Nanobody designs against a CIA30 domain protein

The starting design is a 116-residue nanobody that meets its target through all three CDR loops. The target is an NADH:ubiquinone oxidoreductase intermediate-associated protein 30 (CIA30) domain-containing protein from Gammaproteobacteria. All structures and outcomes here are computed predictions, and none comes from an experiment.

Target sequence: MFLLKHLLVFCIIASISTPPLIADDQLISAASLDGLQFRGQTGERGKGDHHEDTISFENGQFRSLDYEEWGFGPAPYSAKKSGNLYHFSATLQSPNRGRLIWQGTIREEEAEASFQWLHERWYWTIDRHYWFKGHRLNKP

Starting nanobody, numbered sequentially rather than by an antibody scheme: EVQLVESGGGLVQAGGSLRLSCAASGSTFEILKMGWYRQAPGKQRVVVASILSSGRTYYSNSVKGRFTISRDNAKNTVYLQMNSLKPEDTAVYYCWLVSFPFTLYWGQGTQVTVSS

This is the structural model for those sequences.
């Protein structure tokens, strides 16, 4: 004689934090971009003018050749690969002009990025947004 | 305000040479780089060469080995030595510069015509 009547309901709570549905074939891994260079156009977001710059990845560091001339020296970068797409970020620092906060993507021969010029001063803060689009330079 | 004054254009036979000059005057504080663009009839303006204040240079593939860019920082002047000229080099050549953080200035242009 068994009382199965109390079996009931428990809401399951399984609160299920179902894991997010991510396709099993999507891989996200740390990556190296060392040895890559891209030349392309750059400008301020919302402005029409642009000029050319070269960005490079070498020895774990990222640099912009134009902005290096203005004291934003090379800095360590982080990169992640997801399929055939790389995501990278780096913050270039200048002693006198604040920092350039870069985030971008690389797919095969093309690089696209945004970077923010942030310079906090006692009388006001510079906060400007820029873009870069370039193609990979071939080694000689 | 910056003014750019080009000189040295003209007519030359194929295989010849020309030297372009461009002097920057006015408020030239913090020049990042100077250089040359060109525009052939009916075409878009394209980069020819540029030079950073450090002396680092860039050349488009169509002129590499034939053209030399140089700079006199004391005079804020950029030069383009053009050798082995071809009819395809016929264009209006524009001096330009970039000042920090992102301001472009253009010259009025100088005509270069290369006859065959």
């Amino acid at each position: 004689m068994f009382l199965l009547k109390h079996l009931l309901v428990f809401c399951i709570i399984a609160s299920i934090s179902t894991p997010p549905l991510i396709a099993d074939d999507q891989l996200i891994s740390a990556a190296s971009l060392d040895g890559l260079q891209f030349r392309g156009q750059t400008g301020e977001r919302g402005k029409g003018d642009h000029h050319e710059d070269t960005i490079s990845f070498e020895n774990g560091q990222f640099r912009s050749l134009d902005y290096e001339e203005w004291g934003f020296g090379p800095a360590p970068y982080s990169a992640k690969k997801s399929g055939n797409l790389y995501h990278f970020s780096a913050t270039l620092q200048s002693p006198n002009r604040g920092r350039l906060i870069w985030q971008g993507t690389i797919r095969e021969e093309e690089a696209e990025a945004s970077f923010q010029w942030l310079h906090e001063r006692w009388y006001w803060t510079i906060d400007r947004h820029y873009w870069f689009k370039g193609h990979r330079l071939n080694k000689p | 305000e910056v003014q750019l004054v080009e000189s040295g254009g003209g007519l030359v036979q194929a295989g010849g040479s020309l030297r372009l000059s461009c002097a920057a005057s006015g408020s030239t504080f913090e020049i990042l780089k100077m250089g040359w663009y060109r525009q052939a009839p009916g075409k878009q303006r394209v980069v020819v060469a540029s030079i950073l204040s450090s002396g680092r240079t860039y050349y488009s593939n169509s002129v590499k080995g034939r053209f030399t860019i140089s700079r006199d920082n004391a005079k804020n002047t950029v030069y383009l030595q053009m050798n082995s000229l071809k009819p395809e080099d016929t264009a209006v050549y524009y001096c330009w510069l970039v000042s920090f953080p992102f301001t472009l200035y253009w010259g009025q242009g100088t005509q270069v015509t290369v006859s065959s």

CDR1 and CDR2 sit against a target helix carrying D66, E69 and W70, with binder K33 and E30 forming salt bridges to target D66 and R97. CDR3 lies across target H51, W70, W117 and Y130. Each design modifies the template, meaning the best design so far, and is compared with it.

The first design makes P101->L and F102->Y in CDR3, and predicted binding is much weaker. The original residues rest on target W117 and Y130 respectively, but the variant has no reliable pose. Losing proline's rigidity or adding a polar hydroxyl could each disturb the loop.

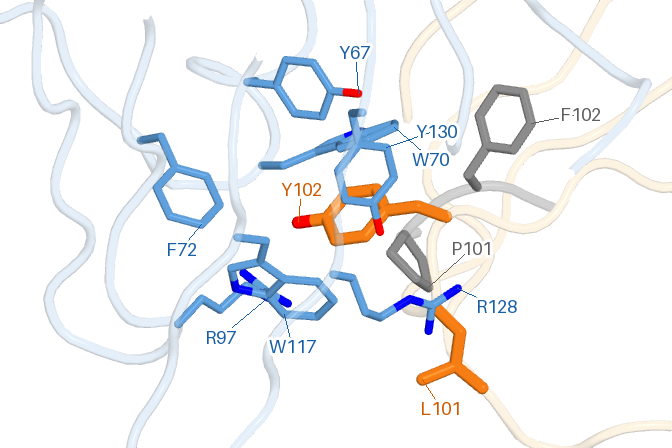
Binder P101->L and F102->Y near target W117 and Y130, with old side chains gray, new ones orange and target residues blue. Dashes in these pictures mark polar contacts in a single prediction; the text follows the consensus of the predictions, so the two can differ.

With V98->F and F100->W, also in CDR3, the modelled interface improves. Binder F98 keeps valine's contact with target H51 and extends to Y67 and W70. Binder W100 adds target F72 to its existing neighbours W70, R97 and W117. Larger rings plausibly fill this aromatic surface better, though their separate contributions are unknown. This design becomes the template.

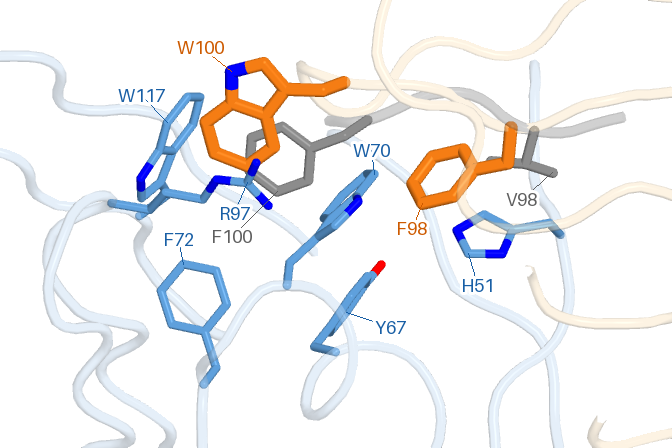
Binder V98->F and F100->W among target H51, Y67, W70, F72, R97 and W117.

Pairing Y58->R in CDR2 with L104->E in CDR3 makes predicted binding much weaker. In the template, binder Y58 touches target R39, and binder L104 lies against target D49, H50 and H51. The variant's placement is uncertain, but each change could bring like charges together, at R39 and D49 respectively.

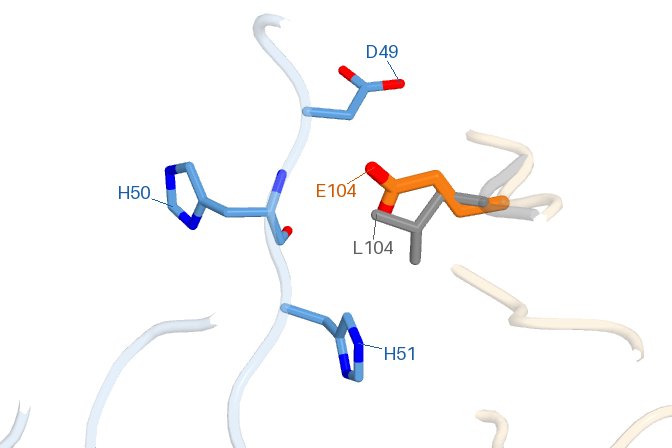
Binder L104->E, overlaid on the template's pose, beside target D49, H50 and H51.

Predicted binding is stronger with S53->K in CDR2 and S99->A in CDR3. Binder position 53 trades a hydrogen bond to target E69 for a glancing contact, while position 99 only grazes target W70 either way. The gain may be indirect, since binder R56 now forms a salt bridge with that same E69. Both changes enter the template.

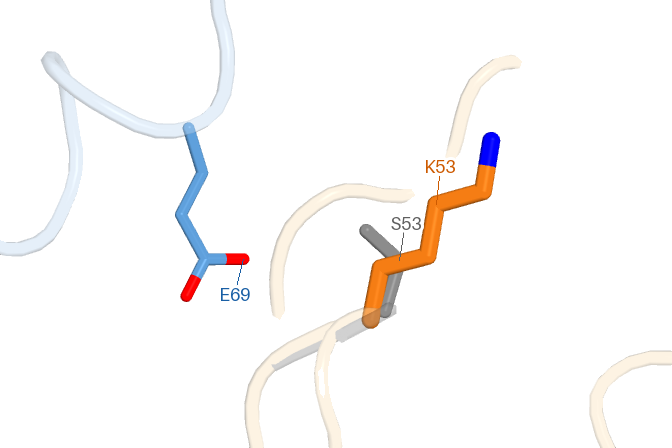
Binder S53->K beside target E69.

The modelled interface deteriorates sharply with S50->R in CDR2 and W100->V in CDR3, and no dependable pose emerges. Valine is probably too small to replace tryptophan across target W70, F72, R97 and W117. Binder S50 only brushes target R39, where an arginine could add repulsion.

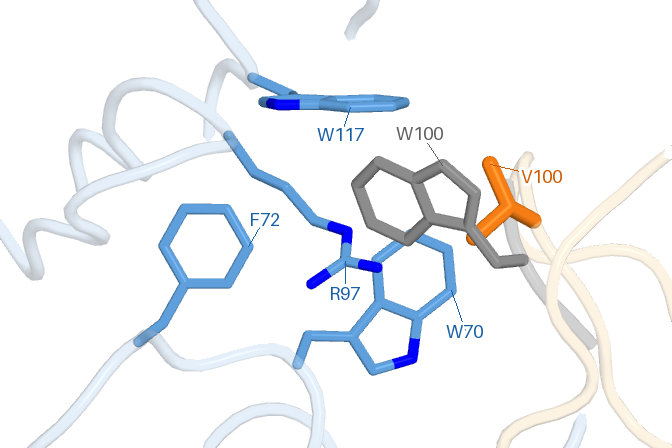
Binder W100->V with target W70, F72, R97 and W117.

On its own, F102->Y gives much weaker predicted binding. In the current template, this CDR3 phenylalanine nestles among target Y67, W70, F72, W117 and Y130. Tyrosine keeps only Y130 of these, lying instead against target G43, E44 and H51. Binder F98 also loses target Y67, and binder R56 its salt bridge. The aromatic cluster appears to accommodate a hydroxyl poorly.

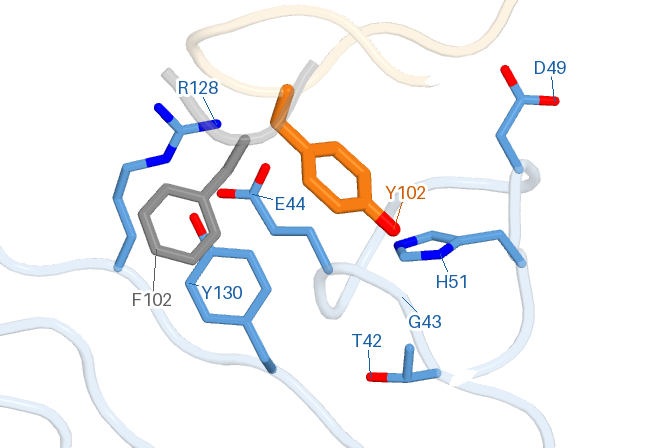
Binder F102->Y with target G43, E44, H51 and Y130.

In CDR1, E30->S and L32->R together cause a large deterioration in the modelled interface. Serine gives up the salt bridge to target R97. Arginine hydrogen-bonds to the backbone of target E69, but loses leucine's contact with target D66 and brings positive charge close to R97. New framework contacts with target D49 and H50 apparently do not compensate.

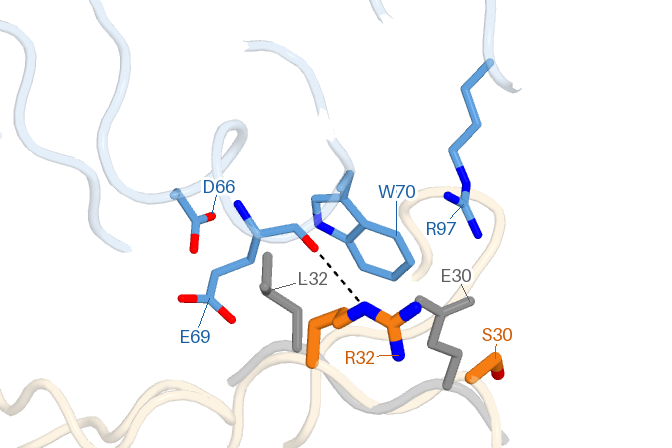
Binder E30->S and L32->R near target D66, E69, W70 and R97.

Y58->N in CDR2 leaves predicted binding about the same. Asparagine still lies against target R39 and adds a hydrogen bond to it, so a ring seems unnecessary here. The template keeps tyrosine.

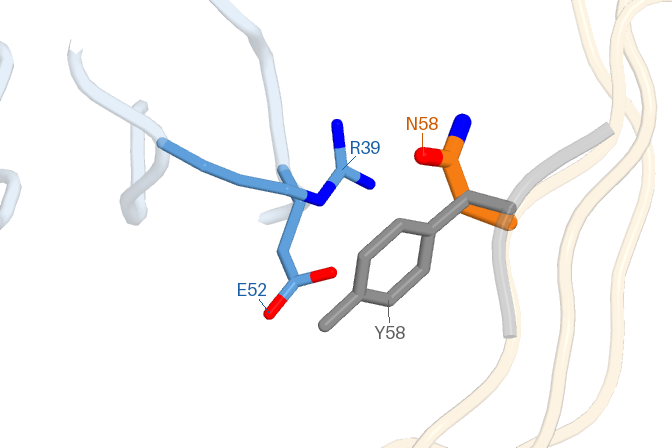
Binder Y58->N beside target R39 and E52.

Combining L32->V in CDR1 with K53->H in CDR2 weakens predicted binding. The shorter valine retains target E69 and W70 but no longer reaches D66. Histidine, like lysine, hardly meets target E69, and binder R56 loses its salt bridge there. Reduced packing or reduced positive charge beside the acidic helix could be responsible.

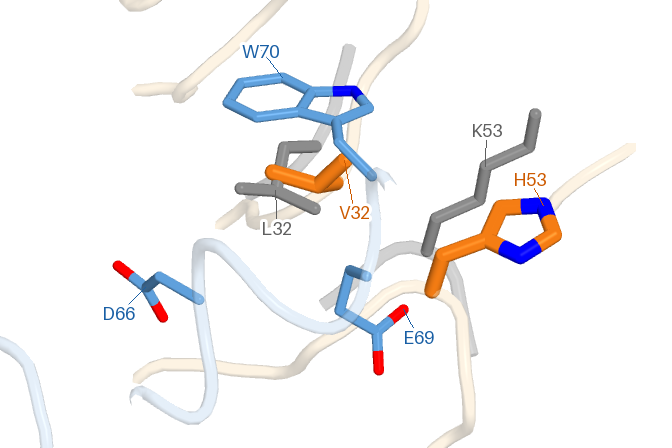
Binder L32->V and K53->H along target D66, E69 and W70.

For W100->F with L104->R in CDR3, the modelled interface deteriorates greatly. The smaller ring holds target W70 and R97 but loses F72 and W117. Arginine bonds to the backbone of target H50, yet gives up leucine's packing on target D49 and H50. Binder K33 and W96 also stop packing against target H51, suggesting a wider disturbance.

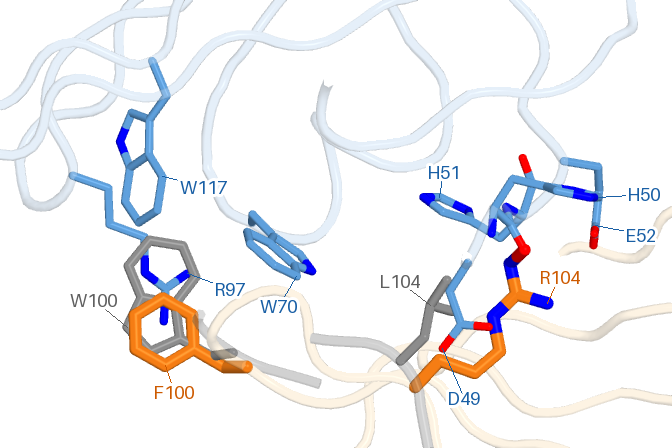
Binder W100->F and L104->R with target D49, H50, H51, W70, R97 and W117.

The single CDR3 change P101->Q makes predicted binding far weaker. Proline's contact with target W117 gives way to a backbone hydrogen bond with target R128. Binder W100 also loses target W70, so proline probably helps hold its neighbours in position.

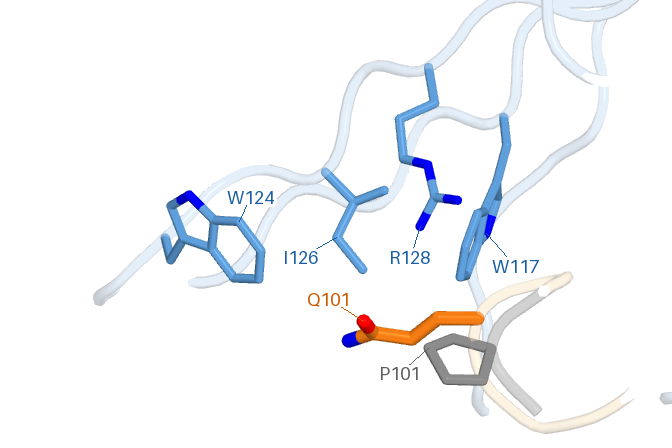
Binder P101->Q near target W117 and R128.

With S54->Y and R56->M in CDR2, the modelled interface deteriorates markedly. Serine's hydrogen bonds and arginine's salt bridge all go to target E69. Tyrosine merely rests against that glutamate, and methionine just skims target L65, likely leaving the acid short of polar partners.

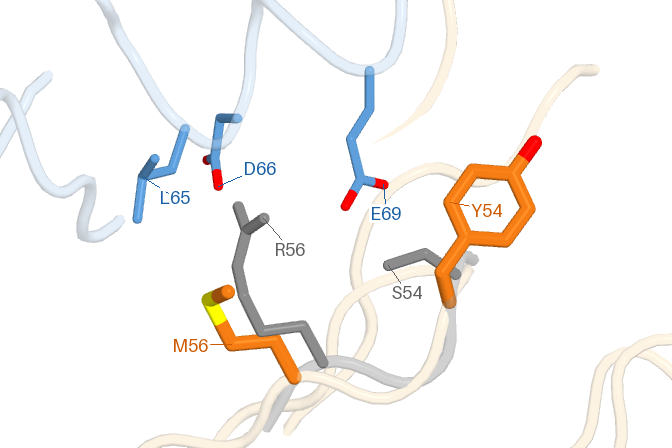
Binder S54->Y and R56->M near target L65, D66 and E69.

F29->S in CDR1 strengthens predicted binding. Neither side chain makes steady contact with the target, so direct contacts do not explain the result. The loop may settle differently: binder E30 gains target W70, binder L32 gains target Y67, and binder R56 adds a salt bridge to target D66, although binder W96 leaves target H51. The template takes this change.

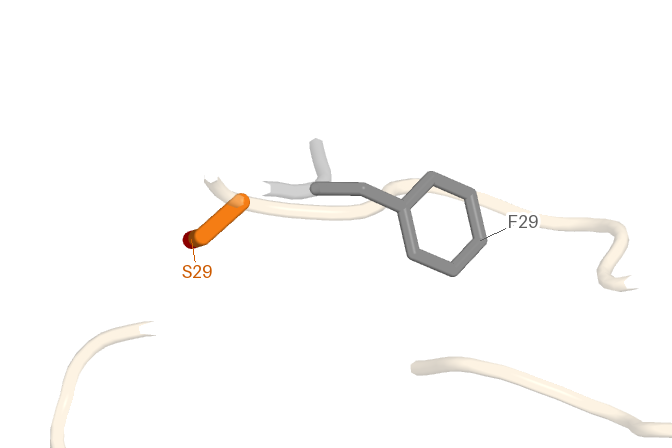
Binder F29->S, with no target residue close enough to draw.

Predicted binding is much weaker with L32->N in CDR1 and L104->Q in CDR3. Asparagine bonds to the backbone of target D66, but of leucine's packing on target D66, Y67, E69 and W70, only W70 remains. Glutamine loses target D49. Binder K33 also parts from target H51 and comes near the like charge of target R39. Amides seem a poor substitute for at least one of these leucines.

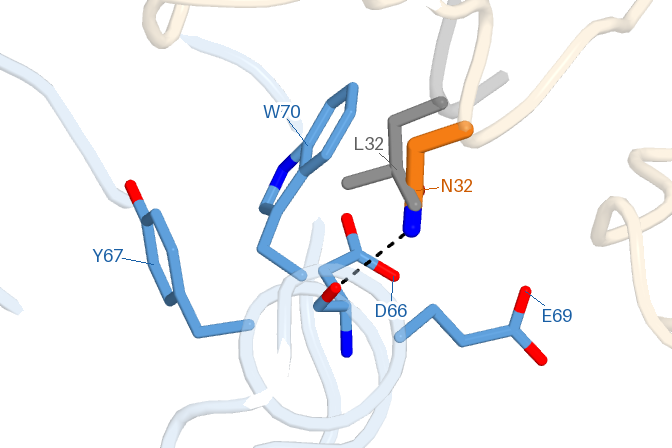
Binder L32->N beside target D66, Y67, E69 and W70.

Placing lysines in CDR2, R56->K and Y58->K, makes the modelled interface deteriorate steeply. Binder R56 forms salt bridges with target D66 and E69 and bonds to the backbone of target L65, whereas lysine makes no lasting contact. Arginine's broad guanidinium group may matter beyond its charge. Binder K58 gains a hydrogen bond to target T54 but sits against the positive target R39.

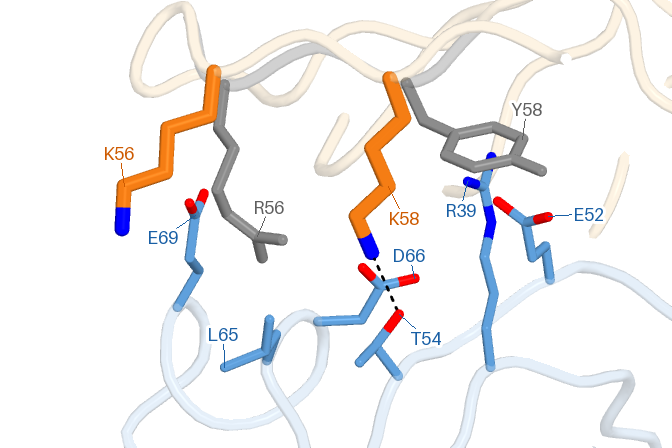
Binder R56->K and Y58->K with target R39, T54, L65, D66 and E69.

The best design overall carries F29->S, S53->K, V98->F, S99->A and F100->W. Its modelled interface is confidently placed, and predicted binding is much stronger than at the start.

Final sequence: EVQLVESGGGLVQAGGSLRLSCAASGSTSEILKMGWYRQAPGKQRVVVASILKSGRTYYSNSVKGRFTISRDNAKNTVYLQMNSLKPEDTAVYYCWLFAWPFTLYWGQGTQVTVSS

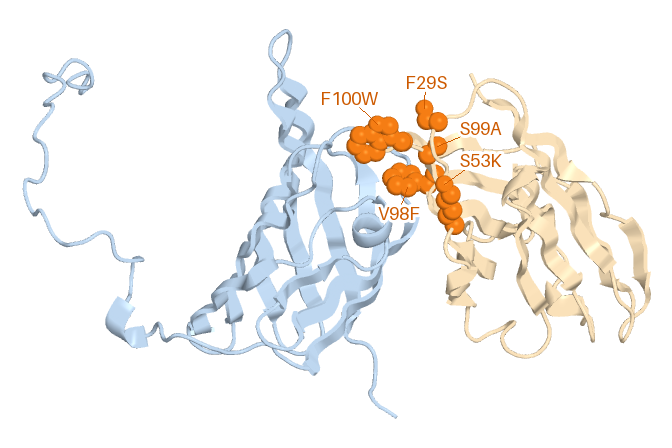
The final complex, with the target pale blue, the binder pale orange and side chains that differ from the start as orange spheres.

Against this target, the predictions favor an aromatic CDR3, with binder F98, W100 and F102 covering the surface around target Y67, W70, F72 and W117, and P101 supporting the loop. They favor polar partners for the acidic target D66 and E69, supplied by binder K33, S54 and R56, with binder E30 opposite target R97. Leucines suit binder positions 32 and 104, although their replacements appear only in paired changes. Binder position 58 accepts tyrosine or asparagine, and serine is preferred to phenylalanine at 29.

The clearest things to avoid in the binder are tyrosine at 102 and glutamine at 101. The paired changes also argue against shrinking binder W100, replacing binder R56, or adding positive charge beside target R39 or R97.